# A Helical Minibinder Against a DUF1573 Protein

The target, a DUF1573 domain-containing protein from Bacteroidota: MKKLISSTIAALVMVAMSFNSFAQNEPIQSGAKITFLEDTYDYGEVKYGGDGYCTFIFENTGNEPLVLGAVKGSCSCTVPEWPKAPIAPGETGVLKVKYNTQKAGAINKSVTVNSNAINTPVKVVRIMGNVLPKPVSGAPVSTSGAPVK

The starting binder, of 84 residues: SEEIKKILYKIYQQNMKINQLQYRSQLKDIYRQYREARRKQGGDKRKNRDLEKQAERDMKKAKRKHKIQHIIITLLFILALLLQ

In silico complex, binder last:
């Protein structure tokens, strides 16, 4: 009786913890999967020479280690930096991207991410925005060309 | 009581899935707040660096909570099996 009551209490606690969830899907496919939290970044308006650094967070939503291969910007103005080590299932990684803001005009660029992911072995993320024209001489502006950290 | 063990395992799997989904949602919220604050502040490198450090601290807190919940769910499952 004491053993049965304790088991019932433990089961009730576990059920109470699950009360807030209504959708459960079991993944059947074996392999790594790459899922980006957001696959676009909008700088908005950026001052000439302003901070062109941004990040894309992704998760390994598969059940095998995720390994990134070649990661390539659509132009030399868009420089990616990515984790080289395998990313365990359920873990996250960060794709860092730096855009050259010493070129005024529209930002509409992409980064292609190759990996062993079975869902999207070739994934494209995009950056957009606008770099404001170079200020007239003598105007103080924050200079930012270096990545944050 | 093989049926009870199967039910407990199903509950365990469900709770683990919920923990992962909550973690993902927390990361998404932190990241969106960081992006919004960065867009509105303009291109000041020092302010952007401070925003990034705050976001990193918040993400570390979310990851710690996620790991603690993972351990709790695992220990409760093991305890339930032992009390079987």
């Amino acid at each position: 009786m004491k053993k049965l009551i304790s088991s019932t209490i433990a089961a009730l606690v576990m059920v109470a913890m699950s009360f807030n969830s209504f959708a459960q899907n079991e993944p059947i496919q074996s392999g790594a999967k790459i899922t980006f939290l957001e696959d676009t970044y909008d700088y908005g308006e950026v001052k000439y020479g302003g901070d062109g650094y941004c990040t894309f967070i992704f998760e390994n939503t598969g059940n095998e280690p995720l390994v990134l291969g070649a990661v390539k910007g659509s132009c030399s103005c868009t420089v990616p930096e990515w984790p080289k080590a395998p990313i365990a299932p359920g873990e996250t990684g960060v794709l860092k991207v730096k855009y050259n803001t010493q070129k005024a005009g529209a930002i509409n660029k992409s980064v292609t991410v190759n990996s062993n992911a079975i869902n999207t072995p070739v994934k494209v993320v995009r950056i957009m925005g606008n770099v404001l024209p170079k200020p007239v001489s003598g105007a103080p502006v924050s200079t930012s060309g270096a990545p944050v950290k | 009581s093989e049926e009870i063990k199967k039910i407990l395992y199903k509950i365990y799997q469900q709770n683990m899935k919920i923990n992962q989904l909550q973690y993902r949602s927390q990361l998404k919220d932190i990241y969106r707040q960081y992006r919004e604050a960065r867009r509105k502040q303009g291109g000041d490198k020092r302010k952007n660096r401070d925003l990034e450090k705050q976001a990193e601290r918040d993400m570390k807190k979310a990851k710690r909570k996620h790991k603690i919940q993972h351990i709790i769910i695992t220990l409760l499952f093991i305890l339930a099996l032992l009390l079987q």

The site combines an acidic surface of strands and loops, including target Glu38, Asp42, Asp51, Glu59 and Glu91, with a largely hydrophobic segment around target Met14. The binder presents two helices joined by a loop. Every structure and binding effect described here comes from computation, with no experimental measurement.

Each design mutates the baseline, the best binder so far, and its mutations are carried forward only if it scores above that baseline. Target residues are marked as such; all others are the binder's.

## The acidic edge and the hydrophobic segment

Design 1, p.Gln13Arg/p.Arg32His/p.Ala80Pro, scores about level with the baseline. His32 replaces the salt bridge to target Glu38 with a hydrogen bond and packing, while Arg13 and Pro80 have no lasting partners. The binder shifts, shedding contacts with target Met14 and Ser18 at no evident net cost.

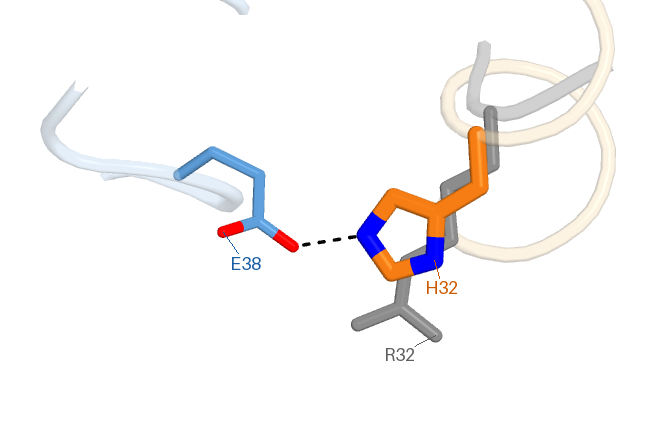
Mutation p.Arg32His beside target Glu38, with the old side chain gray, the new one orange and the target blue. These views use one predicted model apiece and draw its polar contacts as dashes; the discussion ignores those that don't recur across predictions.

Design 2, p.Gln14Arg/p.Asn15Leu, leaves predicted binding essentially unchanged. Leucine cannot keep the hydrogen bond from Asn15 to the backbone of target Met14 and rests against target Leu12 instead. Arg14, like the glutamine before it, only grazes the surface.

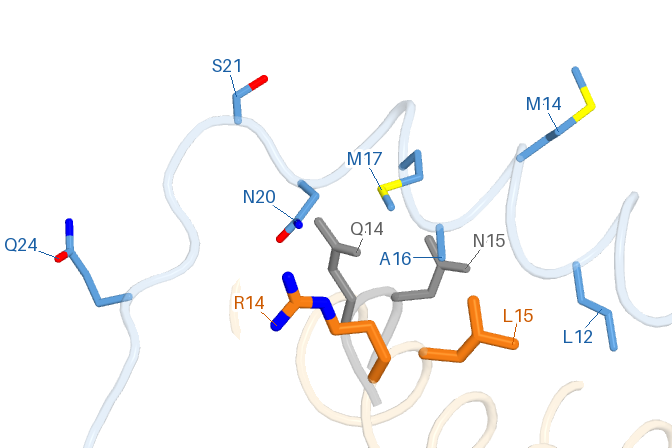
Mutations p.Gln14Arg/p.Asn15Leu near target Leu12, Met14, Ala16 and Asn20.

Design 3, p.Asn15Gln/p.Leu83Asp, is neutral in the calculation. The same hydrogen bond disappears, along with the packing of Leu83 against target Ser6 and Ser7, suggesting that neither contributes much.

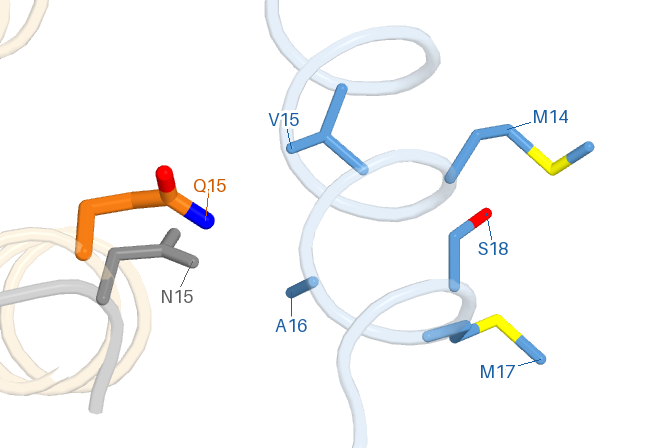
Mutation p.Asn15Gln alongside target Met14 through Ser18.

## The strand surface and its periphery

Design 4, p.Arg32Lys/p.Glu52Arg, is predicted to bind more weakly. Lys32 keeps the positive charge but loses the salt bridge to target Glu38, while Arg52 lies against target Tyr53, which Glu52 only brushed. Losing hold of target Glu38, which histidine still reached, may be the cost, although the mutations are not tested separately.

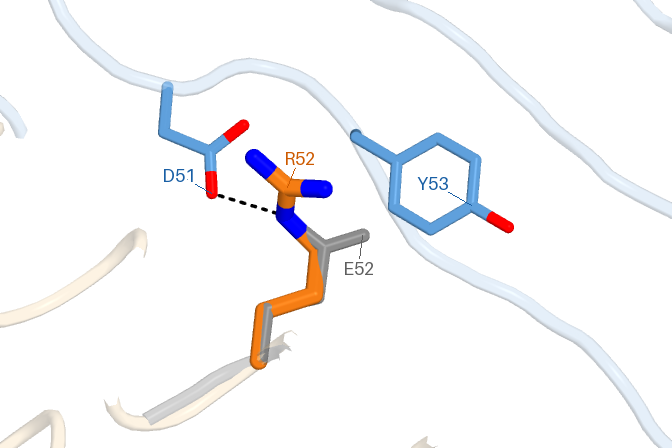
Mutation p.Glu52Arg near target Asp51 and Tyr53, with the old binder superposed on the new pose.

Design 5, p.Arg35Trp/p.Gly43Asn, scores far below the baseline. Arg35 had nestled against target Glu38 and Tyr41 and bonded to the backbone of target Thr40 and Thr55, with Gly43 skimming target Gly50 and Asp51. The mutant cannot be placed reliably, so crowding by the indole or disruption of the loop remains conjecture.

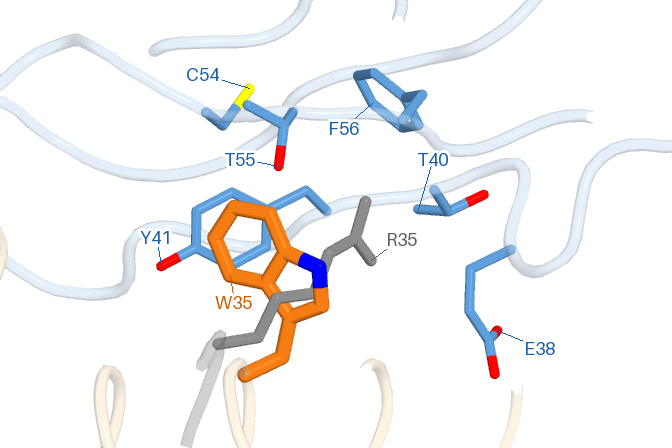
Mutation p.Arg35Trp with target Glu38, Thr40, Tyr41 and Thr55.

Design 6, p.Lys10Asp/p.Lys17Ala, is predicted to bind more tightly and becomes the baseline. Position 10 has no stable partner before or after, and Ala17 gives up the lysine's packing against target Gln24. The binder shifts and loses further contacts at target Met14 and Ser18, so the contacts do not explain the gain.

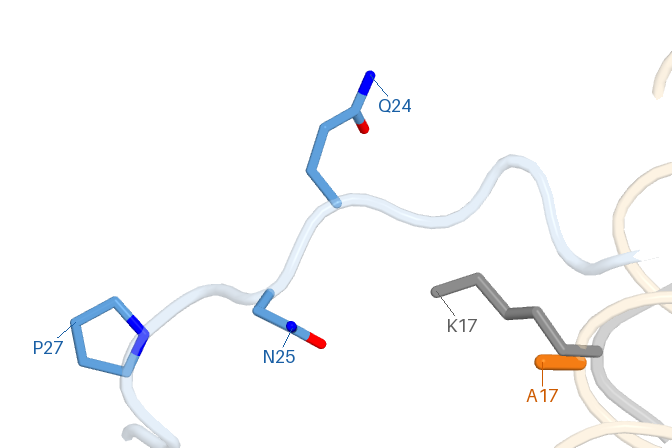
Mutation p.Lys17Ala near target Gln24, Asn25 and Pro27.

Design 7, p.Asn15Glu/p.Tyr31Arg/p.Arg39Trp, is strongly disfavored by the calculation. Asn15 was unengaged, but Tyr31 had covered target Leu37, Glu38, Thr55 and Ile57 while bonding to the strand backbone, and Arg39 had paired with target Asp42. No dependable model of the complex emerges. Replacing a well-packed ring with a charge is a plausible cause, though the other mutations may share the blame.

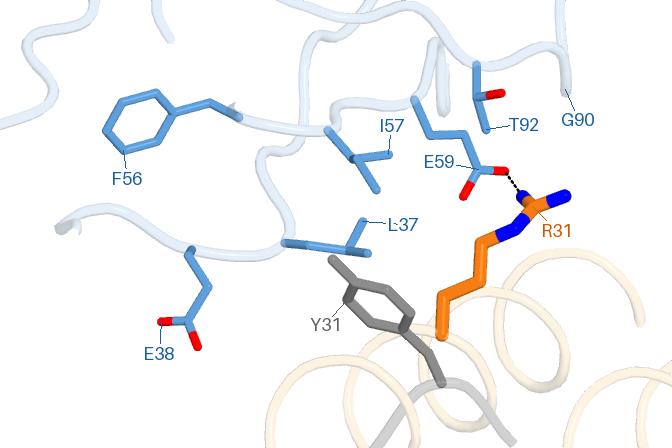
Mutation p.Tyr31Arg with target Leu37, Glu38, Phe56 and Ile57.

Design 8, p.Ser25Gln/p.Arg35Gln, scores above the baseline and replaces it. Position 25 stays out of contact. Gln35 keeps the packing against target Tyr41 but gives up arginine's backbone hydrogen bonds and its salt bridge to target Glu38. As the binder moves, Arg38 bonds to target Tyr41 and Arg39 meets target Tyr43 and Gly44, so the shorter side chain may let the helix seat better.

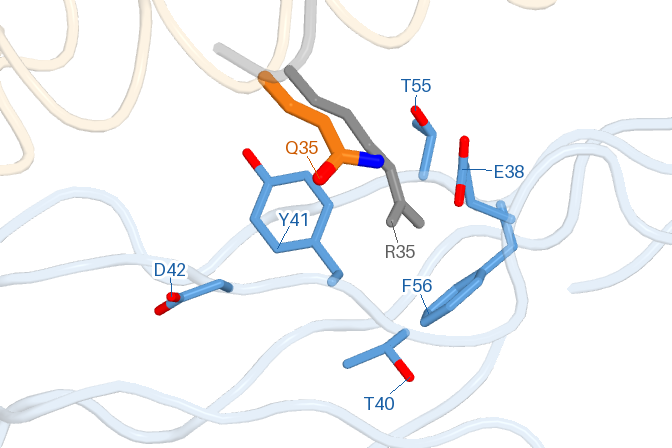
Mutation p.Arg35Gln among target Glu38, Thr40, Tyr41 and Thr55.

## Around the connecting loop

With design 9, p.Gln41Ala/p.Asp50Glu/p.Glu52Asp, predicted binding is stronger, and all three mutations enter the baseline. None of these positions holds the target before or after. Elsewhere, Gln35 gains a hydrogen bond to the backbone of target Thr40, while Arg38 releases target Tyr41 and Arg39 leaves target Tyr43. The benefit is presumably indirect, perhaps through helix geometry.

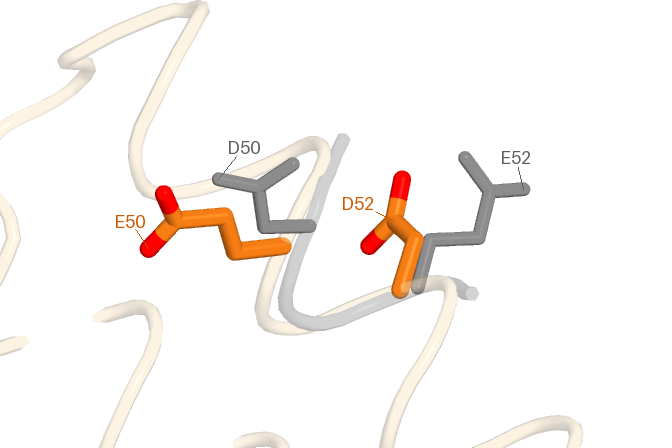
Mutations p.Asp50Glu/p.Glu52Asp, with no target residue near enough to draw.

For design 10, p.Arg39Tyr/p.Gly43Ala, predicted binding is much weaker. Tyr39 adds target Asp42 to the existing contact with target Gly44. Ala43 keeps its backbone bond to target Asp51 and adds packing there and at target Val46 and Gly50. However, Gly42 loses its backbone bond to target Lys47, suggesting that added bulk at either position disturbs the fit of the loop.

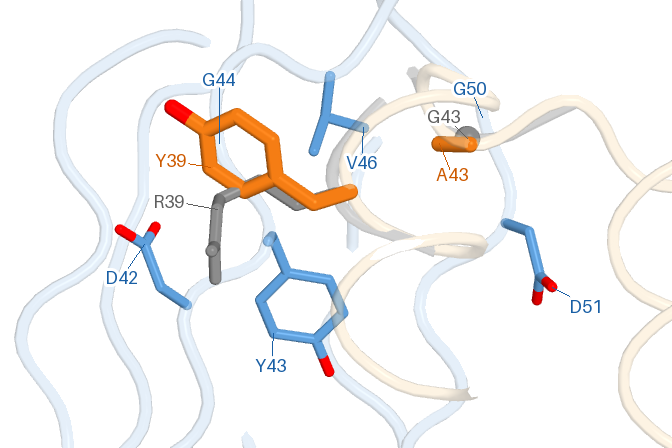
Mutations p.Arg39Tyr/p.Gly43Ala with target Asp42, Gly44, Val46 and Asp51.

Design 11, p.Gln14Asn/p.Arg24Lys/p.Gln35Ser, is computed to be unfavorable. Position 14 remains unengaged, and Lys24 preserves the salt bridge to target Glu59. Ser35 still touches target Tyr41 but seems too short to bond to target Thr40. Gln20 also loses its bond to target Gly90, and Tyr31 its packing against target Thr55, so the penalty may have several sources.

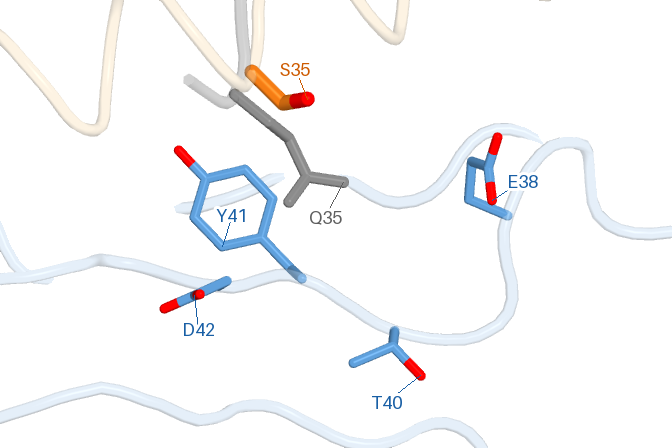
Mutation p.Gln35Ser facing target Thr40 and Tyr41.

Design 12, p.Ala17Met/p.Lys45His, scores on a par with the baseline. Met17 finds no partner, and His45 lies against target Asp51 as lysine did, also reaching target Gly50. A full positive charge appears unnecessary here.

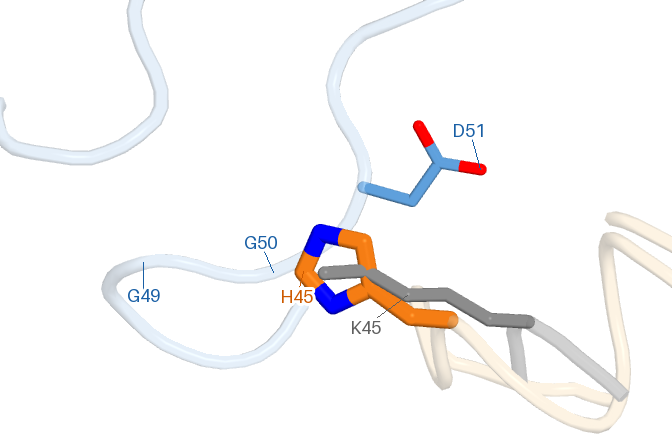
Mutation p.Lys45His beside target Gly49, Gly50 and Asp51.

Design 13, p.Ala17Leu/p.Arg39Ile/p.Leu76Val, makes little difference to predicted binding. Ile39 keeps the contact with target Gly44 and adds target Asp42, while Leu17 and Val76 sit free of the target. Gln35 loses its bond to target Thr40, possibly offset by a new one from Arg38 to target Tyr41.

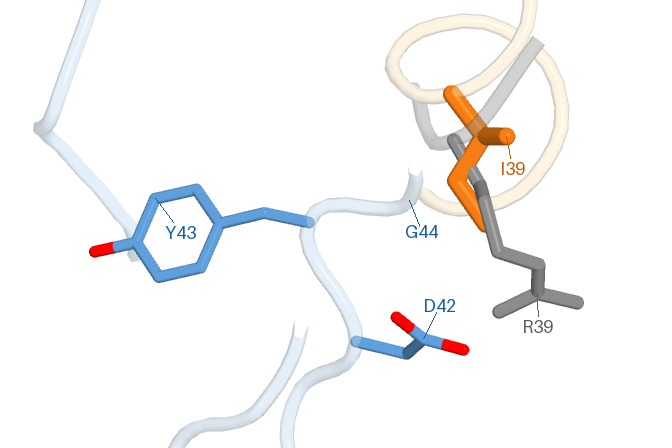
Mutation p.Arg39Ile beside target Asp42, Tyr43 and Gly44.

## Along the first helix

Design 14, p.Ile11Val/p.Lys45Asn, is computed to be neutral. Val11 loses isoleucine's packing against target Met14, and Asn45 retains only a glancing contact with target Asp51. Both original interactions seem dispensable.

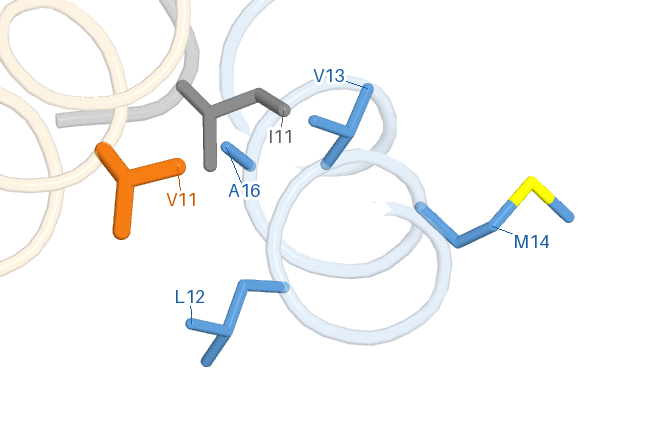
Mutation p.Ile11Val near target Val13 and Met14.

Design 15, p.Leu8Phe/p.Asn15Arg/p.Gln20Glu, scores below the baseline. Phe8 and Arg15 make no persistent contact. The amide of Gln20 had hydrogen-bonded to target Glu59 and the backbone of target Gly90. Glutamate cannot donate such bonds and puts a negative charge beside target Glu59, the likeliest source of the penalty.

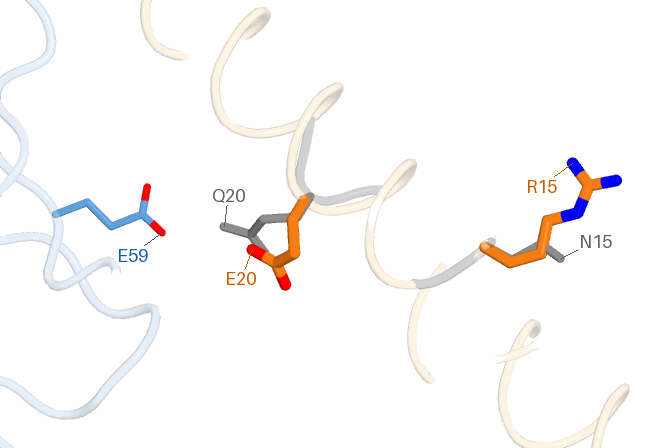
Mutations p.Asn15Arg/p.Gln20Glu and target Glu59, with the old binder superposed on the new pose.

The calculation disfavors design 16, p.Ile11Trp/p.Arg24Tyr/p.Gln35Met. Position 11 moves from target Met14 to target Met17. Tyr24 trades the salt bridge with target Glu59 for packing against target Thr35 and Leu37, and Met35 touches target Glu38 and Tyr41 without bonding to target Thr40. The extra packing apparently fails to repay the lost polar interactions.

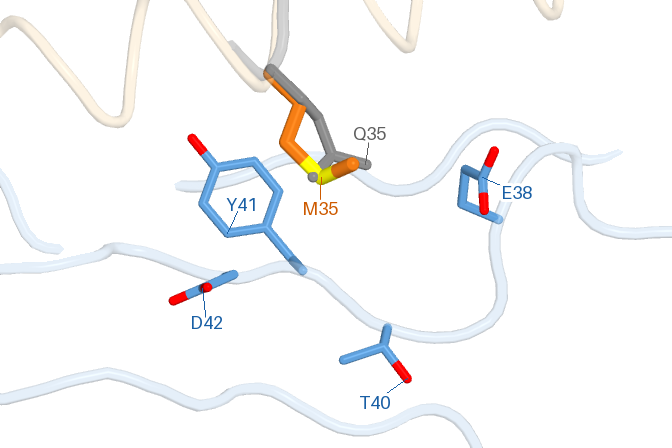
Mutation p.Gln35Met among target Glu38, Thr40 and Tyr41.

Design 17, p.Ile11Tyr/p.Gln35Phe, is predicted to bind more weakly. Tyr11 preserves the contact with target Met14. Phe35 lies against target Tyr41 and Asp42 but has no donor for the backbone of target Thr40, making it the more probable cause.

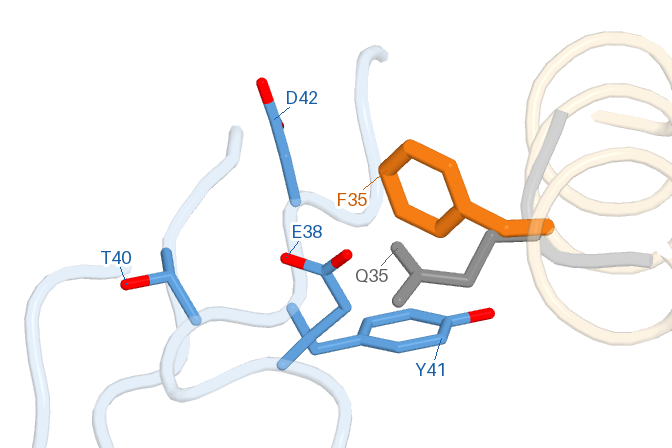
Mutation p.Gln35Phe facing target Thr40, Tyr41 and Asp42.

Design 18, p.Leu8Ile/p.Asn15Ile, scores much like the baseline. Neither new isoleucine engages the target, and Asn15 had only brushed target Met17 and Ser18. Added packing between Ile11 and target Val13 brings no evident benefit.

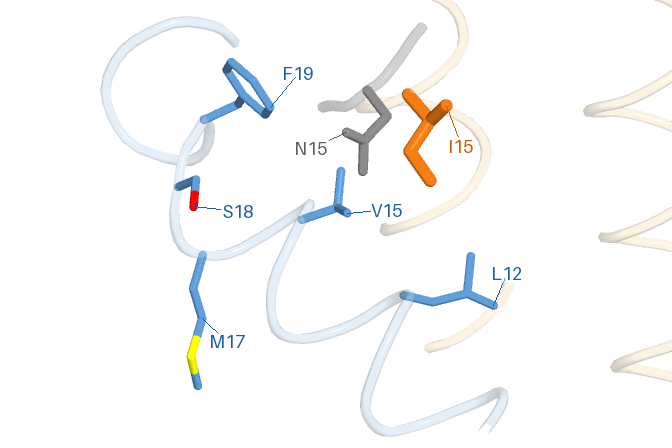
Mutation p.Asn15Ile near target Val15, Met17 and Ser18.

## The interface as a whole

The best binder is design 9, which scores far above the start and has a confidently predicted interface. It carries p.Lys10Asp/p.Lys17Ala/p.Ser25Gln/p.Arg35Gln/p.Gln41Ala/p.Asp50Glu/p.Glu52Asp.

Its sequence: SEEIKKILYDIYQQNMAINQLQYRQQLKDIYRQYQEARRKAGGDKRKNRELDKQAERDMKKAKRKHKIQHIIITLLFILALLLQ

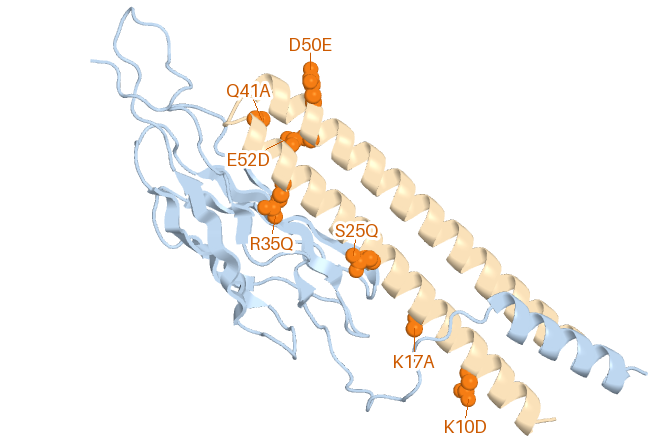
The final complex, with the target pale blue, the binder pale orange and side chains that differ from the start as orange spheres.

The predictions favor a binder that complements the acidic strands and loops. Arg24, Arg32, Arg38 and Lys63 form salt bridges with target Glu59, Glu38, Asp51 and Glu91, respectively. Tyr31 and Met59 supply aromatic and hydrophobic cover for target Ile57. Neutral amides provide hydrogen bonds: Gln20 to target Glu59 and Gly90, Gln35 to target Thr40, and Asn48 to target Asp51. Gly42 and Gly43 pair the loop backbone with target Lys47 and Asp51. By contrast, position 45 and the contacts around target Met14 tolerate considerable change.

Because the mutations come in groups, their individual roles remain inferences. Within that limit, the predictions argue against an acid at position 20, loss of the ring at 31, loss of contact at 32, serine or a large hydrophobic residue at 35, aromatics at 39 and a side chain at 43. They favor preserving charge pairs and backbone hydrogen bonds over adding bulk, and suggest that positions outside the contact surface are also worth varying.